# Mutating a minibinder against a clostridial DUF1320 protein

The target was a DUF1320 domain-containing protein from Clostridia.

Target sequence: MYCTLADLEKRLDRQKLIEISNDRDNPVLDDQGNPTVNEANVNMAIEEAGAEMDTYLGRRYPVPLSPVPDVVVKLAVDIAIYNLFSRGWMQQEDQTIYTRYRGAIKLLEKMASGKVQLPGREQGIVVRAPAKVFGDDFRKAYD

Starting binder sequence: SKKEKKKEKAEKILEKMGIEVENIDEFIEIVELLSPYDELMEEFLKKYTGGNKKDAKFLKKLLKEVIKED

A model of the two together, with the target as the first chain:
């Protein structure tokens, strides 16, 4: 988990967050019967964002990152917002949400390739097991 | 075109600062990706300014002006 509901609340207008976090016909209601943020859906979007980010970051760094750098929080927020937006029944064409998501994924790709480095961090070493034990000398005695 | 003009302006800035890049198209792409993230941008640019933070911040300012002209 690289960000929190509070991080999303700082980034988005509350009414927008209520809209994208809820399903069309069955919003979560507060104690007054008014629609409120669907925290379960937000937390799921945040967890999915972190899992996706780890597939890129894990190529170069031990994951999950701890402490979480501020830039990683910002990327997680952008991805989580897109995940909420894209789940839904809503036919919103918010080019900012899509553009930030695409930019976040491209930046993660640059981090995975090593072209962009997180400040103050050494990259992890990915170790691959050898596929071959010994040669094919066993078969040379044939014929 | 706006893309070609942007590239020419970035190349002039790099030349005046004595900076060589291997792939100018990729360099500009990364600068554009990093434009919302000042700390990452400065860290990326610092490797081209010999580790000088003031020069990296100055270069960032110039490059952000070039990419904002879209």
């Amino acid at each position: 988990m690289y960000c929190t509901l509070a991080d999303l609340e700082k980034r988005l207008d509350r009414q927008k967050l209520i809209e994208i976090s809820n399903d069309r016909d069955n919003p979560v209601l507060d104690d007054q019967g008014n629609p409120t943020v669907n925290e379960a859906n937000v937390n799921m979007a945040i967890e999915e964002a972190g899992a996706e980010m780890d597939t890129y970051l894990g190529r170069r760094y031990p994951v999950p990152l701890s402490p979480v750098p501020d830039v990683v929080v910002k990327l997680a927020v952008d991805i989580a917002i897109y995940n909420l937006f894209s789940r839904g029944w809503m036919q919103q064409e918010d080019q900012t949400i899509y553009t930030r998501y695409r930019g976040a994924i491209k930046l993660l790709e640059k981090m995975a390739s090593g072209k962009v480095q997180l400040p103050g961090r050494e990259q992890g070493i990915v170790v691959r097991a050898p596929a071959k034990v010994f040669g094919d000398d066993f078969r040379k005695a044939y014929d | 075109s706006k893309k070609e003009k942007k590239k020419e302006k970035a190349e002039k800035i790099l030349e005046k600062m004595g900076i060589e890049v291997e792939n100018i198209d990729e360099f500009i792409e990364i600068v554009e990706l990093l434009s919302p993230y000042d700390e990452l941008m400065e860290e990326f640019l610092k490797k081209y300014t010999g580790g000088n933070k003031k020069d990296a911040k100055f270069l960032k300012k110039l490059l952000k002006e070039v990419i904002k002209e879209d």

All structures and binding outcomes here were predicted computationally, not measured.

## Mutant 1: P36E and L40H

Our model estimated that P36E with L40H diminished binding relative to the starting design. In the binder's third helix, L40 had nestled among the target's V71, L107, M111, V116, L118 and P119. The more polar histidine kept only V71 and P119. That loss probably outweighed the gains: the binder's loop residue E36 formed a salt bridge with target R100, which proline had only grazed, and binder L33 reached target L107.

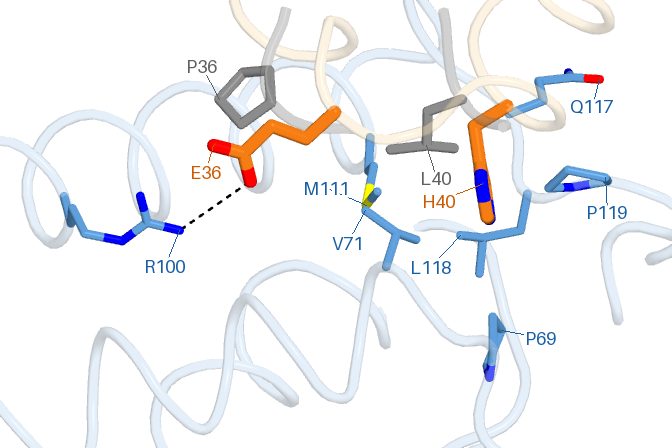
L40H and P36E near target V71, R100, M111 and P119, with old side chains gray, new ones orange and target residues blue. Here and below, any dashes link polar atoms that lie close in one sampled model; the discussion ignores those that don't recur across predictions.

## Mutant 2: I30E and L59I

I30E with L59I was expected to weaken the complex greatly, and the mutant could not be placed reliably on the target. I30, in the binder's second helix, had rested against target K110, while L59 in the fourth had no stable contact. Lysine has a greasy stem beneath its charged tip, which may suit isoleucine better than glutamate.

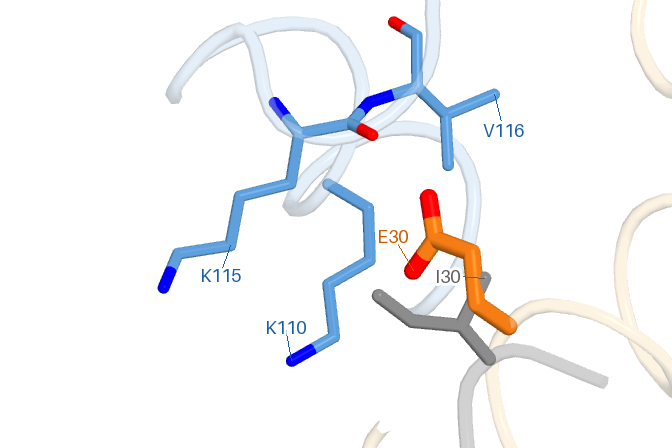
I30E, overlaid on the starting pose, beside target K110, K115 and V116.

## Mutant 3: E29K and L40M

The binding outlook for E29K with L40M was likely negative. E29, in the binder's second helix, lost its salt bridge to target K110, plausibly because two lysines repel. Methionine kept most of leucine's hydrophobic neighbors but missed target V116. The binder also shifted, and its E43 left target P119.

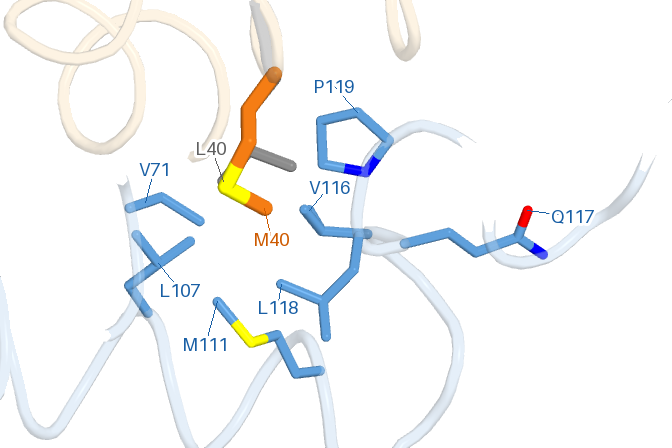
L40M among target V71, L107, M111, V116 and P119.

## Mutant 4: E39W and K47R

Our model estimated that E39W with K47R boosted binding, making this the new running best. Both sit in the binder's third helix. K47 had only brushed target K115, whereas arginine hydrogen-bonded to its backbone. W39 lay against target P119 as glutamate had, but offered a broad ring that suits proline. Either mutation could explain the gain, which came although binder L40 lost touch with target L107 and P119.

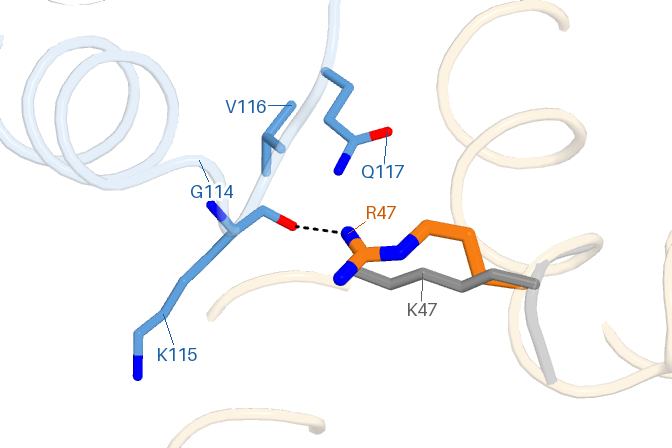
K47R alongside target G114, K115, V116 and Q117.

## Mutant 5: E29Q and W39I

E29Q with W39I was expected to leave the complex much weaker than the running best. Glutamine resembles glutamate without the charge, and the salt bridge to target K110 faded to a glancing contact. The smaller I39 scarcely reached target P119. The binder moved, and its L40 lost target V116. Both charge and bulk may have mattered.

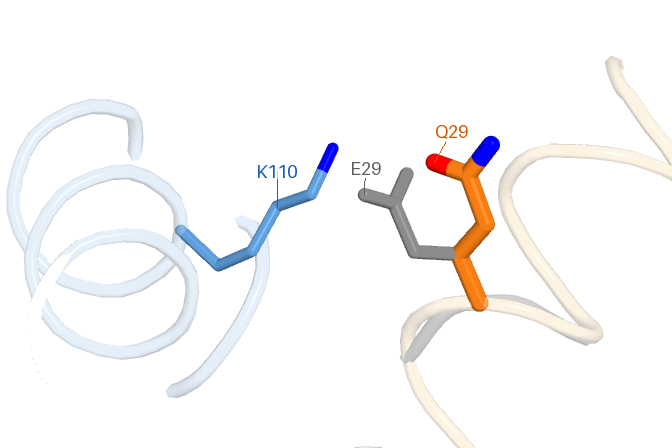
E29Q next to target K110.

## Mutant 6: E29P and R47W

The binding outlook for E29P with R47W was strongly negative, with no dependable bound structure. Proline cannot form a salt bridge with target K110 and tends to disrupt helices. Tryptophan lacks the flexible reach that probably let arginine find the backbone of target K115.

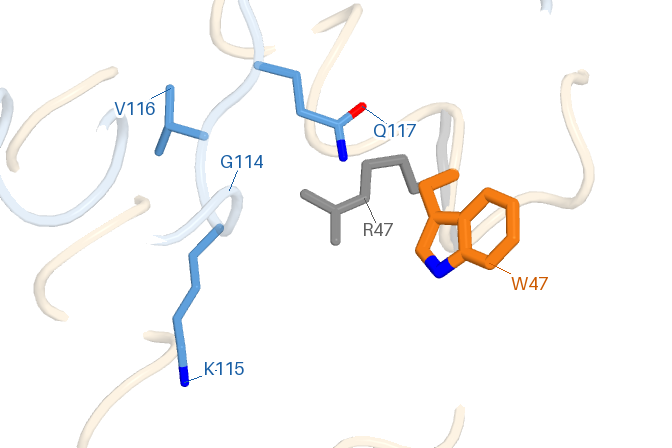
R47W, overlaid on the running best, near target G114 to Q117.

## Mutant 7: L34Y and R47F

Our model estimated that L34Y with R47F sharply diminished binding, and it could not settle on a placement. L34, in the binder's second helix, had sat against target L107 and V116, where tyrosine may be too bulky. Phenylalanine's side chain could not donate arginine's hydrogen bond to the target backbone.

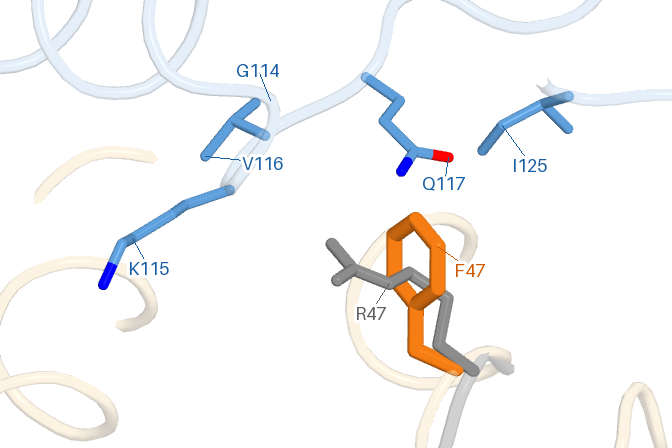
R47F, overlaid on the running best, near target K115, Q117 and I125.

## Mutant 8: E29V and L33K

E29V with L33K was expected to weaken the complex severely, leaving its geometry uncertain. L33, in the binder's second helix, had covered target G103, K106, L107 and K110. Lysine there would bring positive charge between the target's own lysines, just as valine removed the neighboring acid that had paired with one of them.

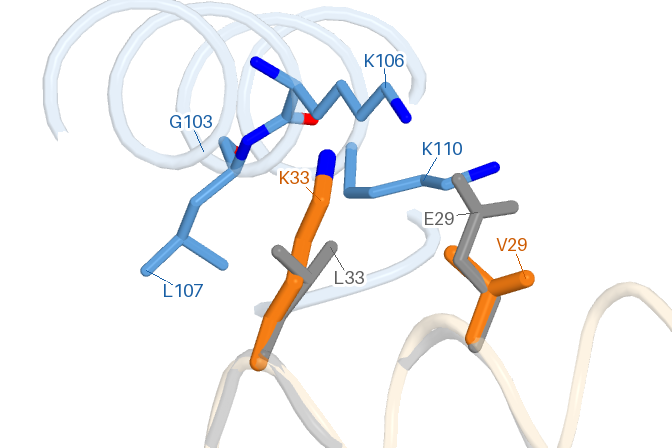
L33K and E29V, overlaid on the running best, facing target G103, K106, L107 and K110.

## Mutant 9: E43G and R47D

The binding outlook for E43G with R47D was strongly negative. Glycine gave up E43's contact with target P119 and may have loosened the binder's third helix. D47 lost the hydrogen bond to the backbone of target K115 and met target I125 in a shifted pose. Binder L40 regained target P119, apparently without compensating.

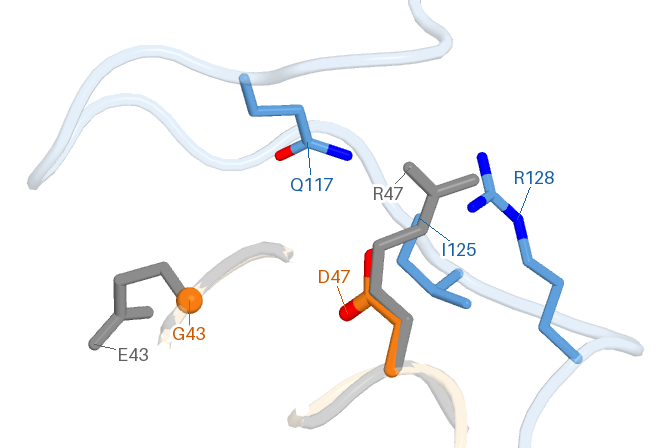
R47D and E43G with target Q117, I125 and R128.

## Mutant 10: E26P and R47N

Our model estimated that E26P with R47N greatly diminished binding, and it found no trustworthy arrangement. E26, in the binder's second helix, had formed salt bridges with target K110 and K115, which proline cannot do. Asparagine can donate hydrogen bonds, but may be too short to stand in for arginine.

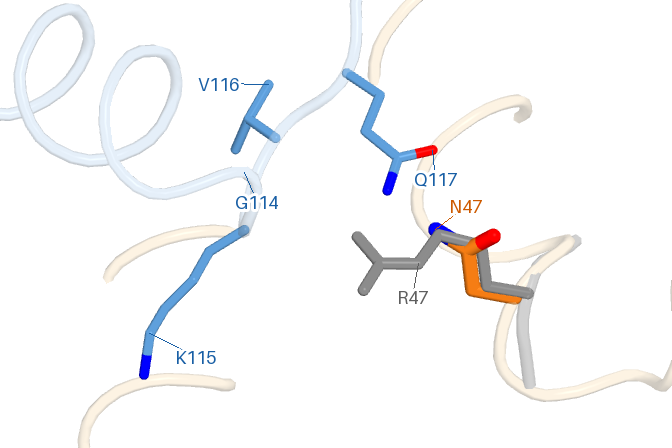
R47N, overlaid on the running best, near target G114 to Q117.

## Mutant 11: E26Q and E43W

E26Q with E43W was expected to weaken the complex substantially, and no convincing docked structure emerged. Glutamine removed the charge that had engaged target K110 and K115. Tryptophan might have crowded the spot where E43 met target P119, though the two effects could not be separated.

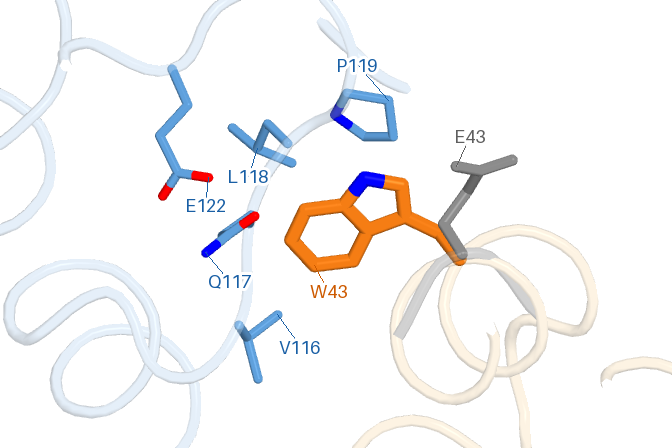
E43W, overlaid on the running best, near target Q117, P119 and E122.

## Mutant 12: E26R and E43K

The binding outlook for E26R with E43K was strongly negative, and the binder's position was unresolved. Both mutations reversed a charge. R26 would face target K110 and K115, making repulsion a reasonable explanation. E43's earlier contact with target P119 said little about how lysine would fare.

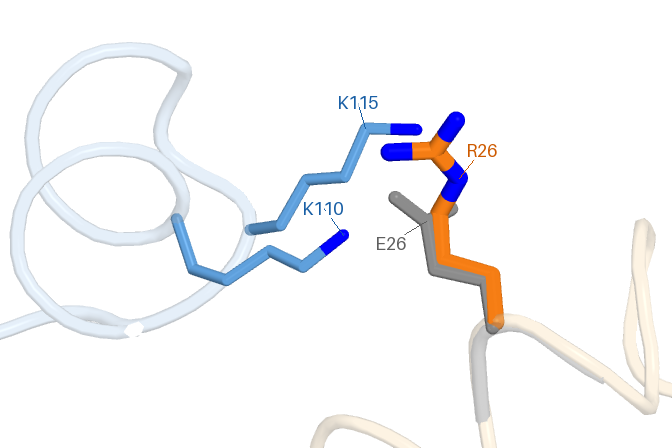
E26R, overlaid on the running best, opposite target K110 and K115.

## Mutant 13: E29L and L33E

Our model estimated that E29L with L33E steeply diminished binding, with no reliable fit to the target. The pair effectively swapped an acid and a leucine one helical turn apart. Their order seemed to matter: L29 could not pair with target K110's charge, and E33 would press a charge against hydrophobic target L107.

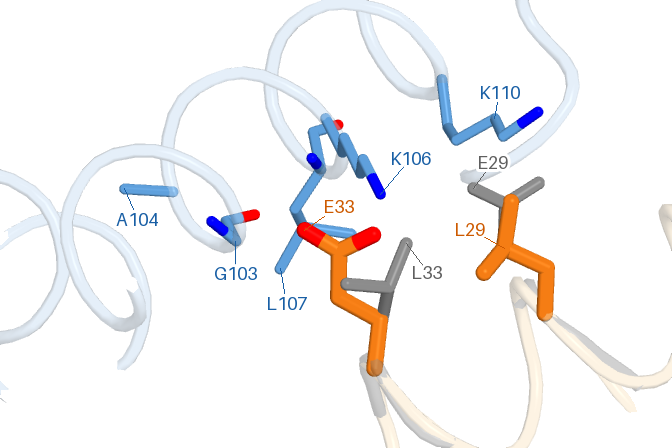
L33E and E29L, overlaid on the running best, near target G103, K106, L107 and K110.

## Mutant 14: L40E and E43K

L40E with E43K was expected to weaken the complex drastically, and the bound structure was unclear. L40 had lain against target V71 and V116, and burying glutamate between valines is likely costly. E43K again changed the residue touching target P119, so L40E could not take all the blame.

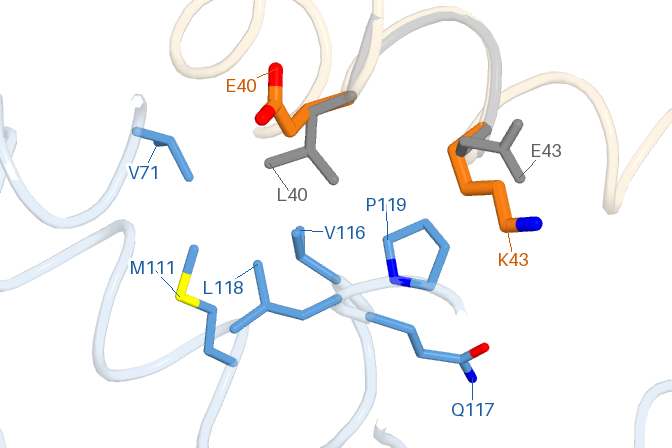
L40E and E43K, overlaid on the running best, near target V71, V116 and P119.

## Mutant 15: Y37L and W39S

The binding outlook for Y37L with W39S was likely negative. From a binder loop, Y37 had spread across target V71, K74 and L107, but leucine reached only V71. Serine made no lasting contact where W39 had met target P119, and the binder shifted. Losing both rings probably left too little surface covered.

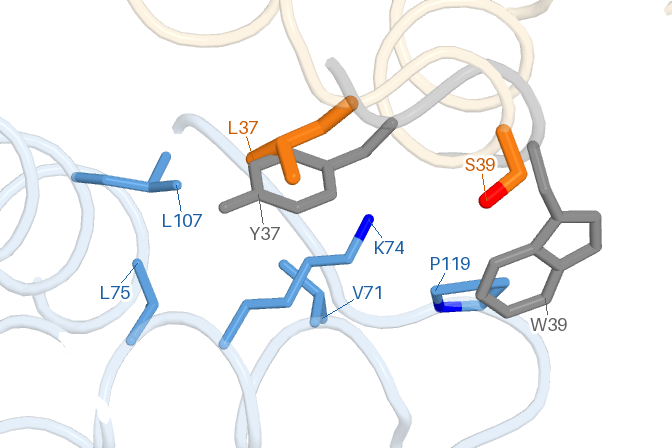
Y37L and W39S near target V71, K74, L107 and P119.

## Mutant 16: I30D and Y37F

Our model estimated that I30D with Y37F heavily diminished binding, and it could not position the binder with confidence. Phenylalanine kept the ring that had faced target V71, K74 and L107, dropping only the hydroxyl. Aspartate was the harsher change, replacing a hydrophobic contact with target K110 and V116. It echoed I30E and was the likelier cause.

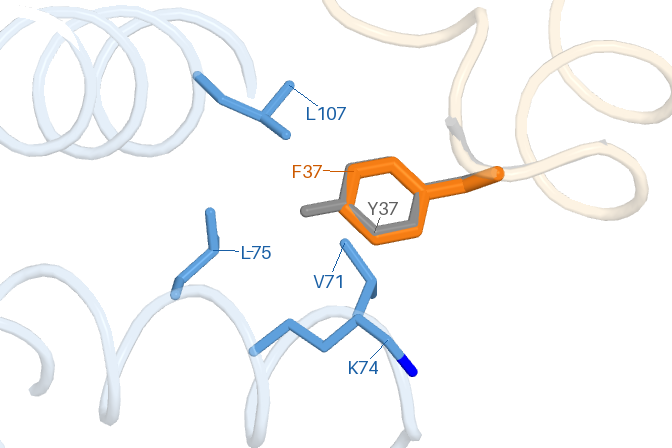
Y37F, overlaid on the running best, beside target V71, K74, L75 and L107.

## Mutant 17: L34I and Y37W

L34I with Y37W was expected to strengthen the complex, and this became the running best. I34 preserved leucine's contacts with target L107 and V116. W37 kept target V71 and K74 while trading L107 for D70. Elsewhere, binder W39 gained contact with target P69 and a hydrogen bond to D70, and binder E29 added a salt bridge to target K106. The larger ring may have helped seat the interface, but neither mutation was tested alone.

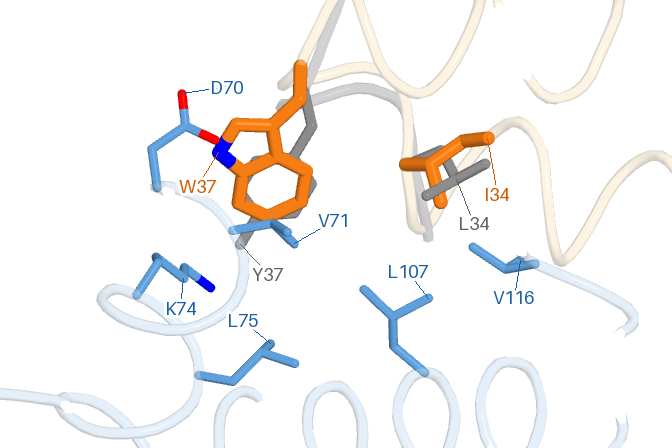
Y37W and L34I against target D70, V71, K74, L107 and V116.

## Mutant 18: L33K and F44Y

The binding outlook for L33K with F44Y was strongly negative, with no credible placement. Lysine again replaced the leucine covering target G103, K106 and L107, probably bringing like charges together. F44, in the binder's third helix, had only skimmed target K115, so its contacts revealed little about the added hydroxyl.

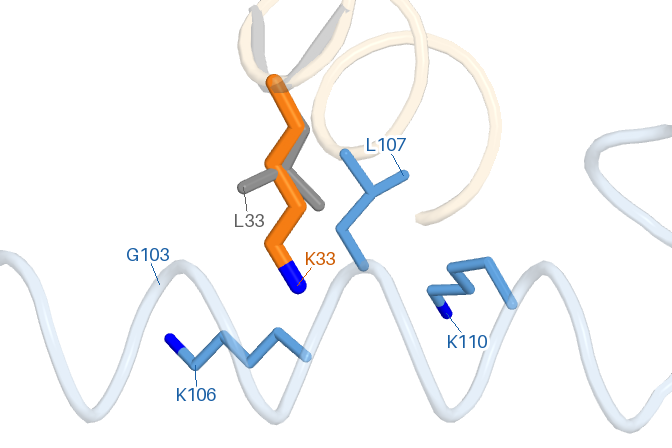
L33K, overlaid on the running best, facing target G103, K106, L107 and K110.

## What the predictions favor

Mutant 17 was the best overall, carrying L34I, Y37W, E39W and K47R. Its modelled interface was confident, and it was predicted to bind far better than the starting design.

Final binder sequence: SKKEKKKEKAEKILEKMGIEVENIDEFIEIVELISPWDWLMEEFLKRYTGGNKKDAKFLKKLLKEVIKED

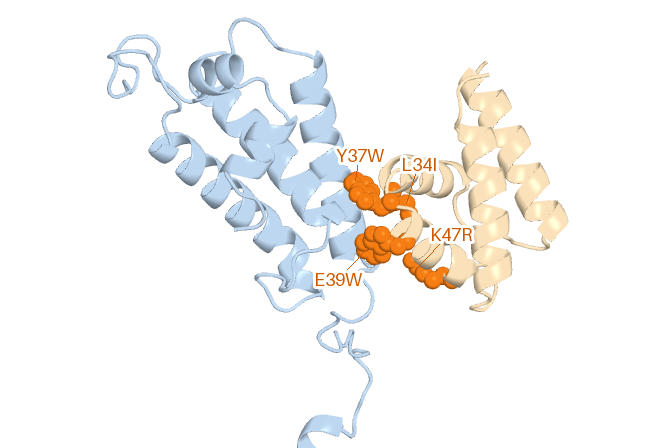
The final complex, with the target pale blue, the binder pale orange and the side chains changed from the start as orange spheres.

Because mutations came in pairs, each position's preference is an inference. The predictions favor acids at binder positions 26 and 29, facing target K106, K110 and K115. Beside them, they favor aliphatic side chains at 30, 33, 34 and 40, covering the lysine stems and target V71, L107 and V116.

They also favor tryptophans at binder positions 37 and 39, spanning target P69, D70, V71, K74 and P119. Glutamate at 43 rests on target P119, and arginine at 47 reaches the backbone of target K115.

The changes to avoid are neutralizing or reversing the acids, putting charged or polar residues at the hydrophobic positions, shrinking the aromatic rings, and replacing R47 with a short or aromatic side chain.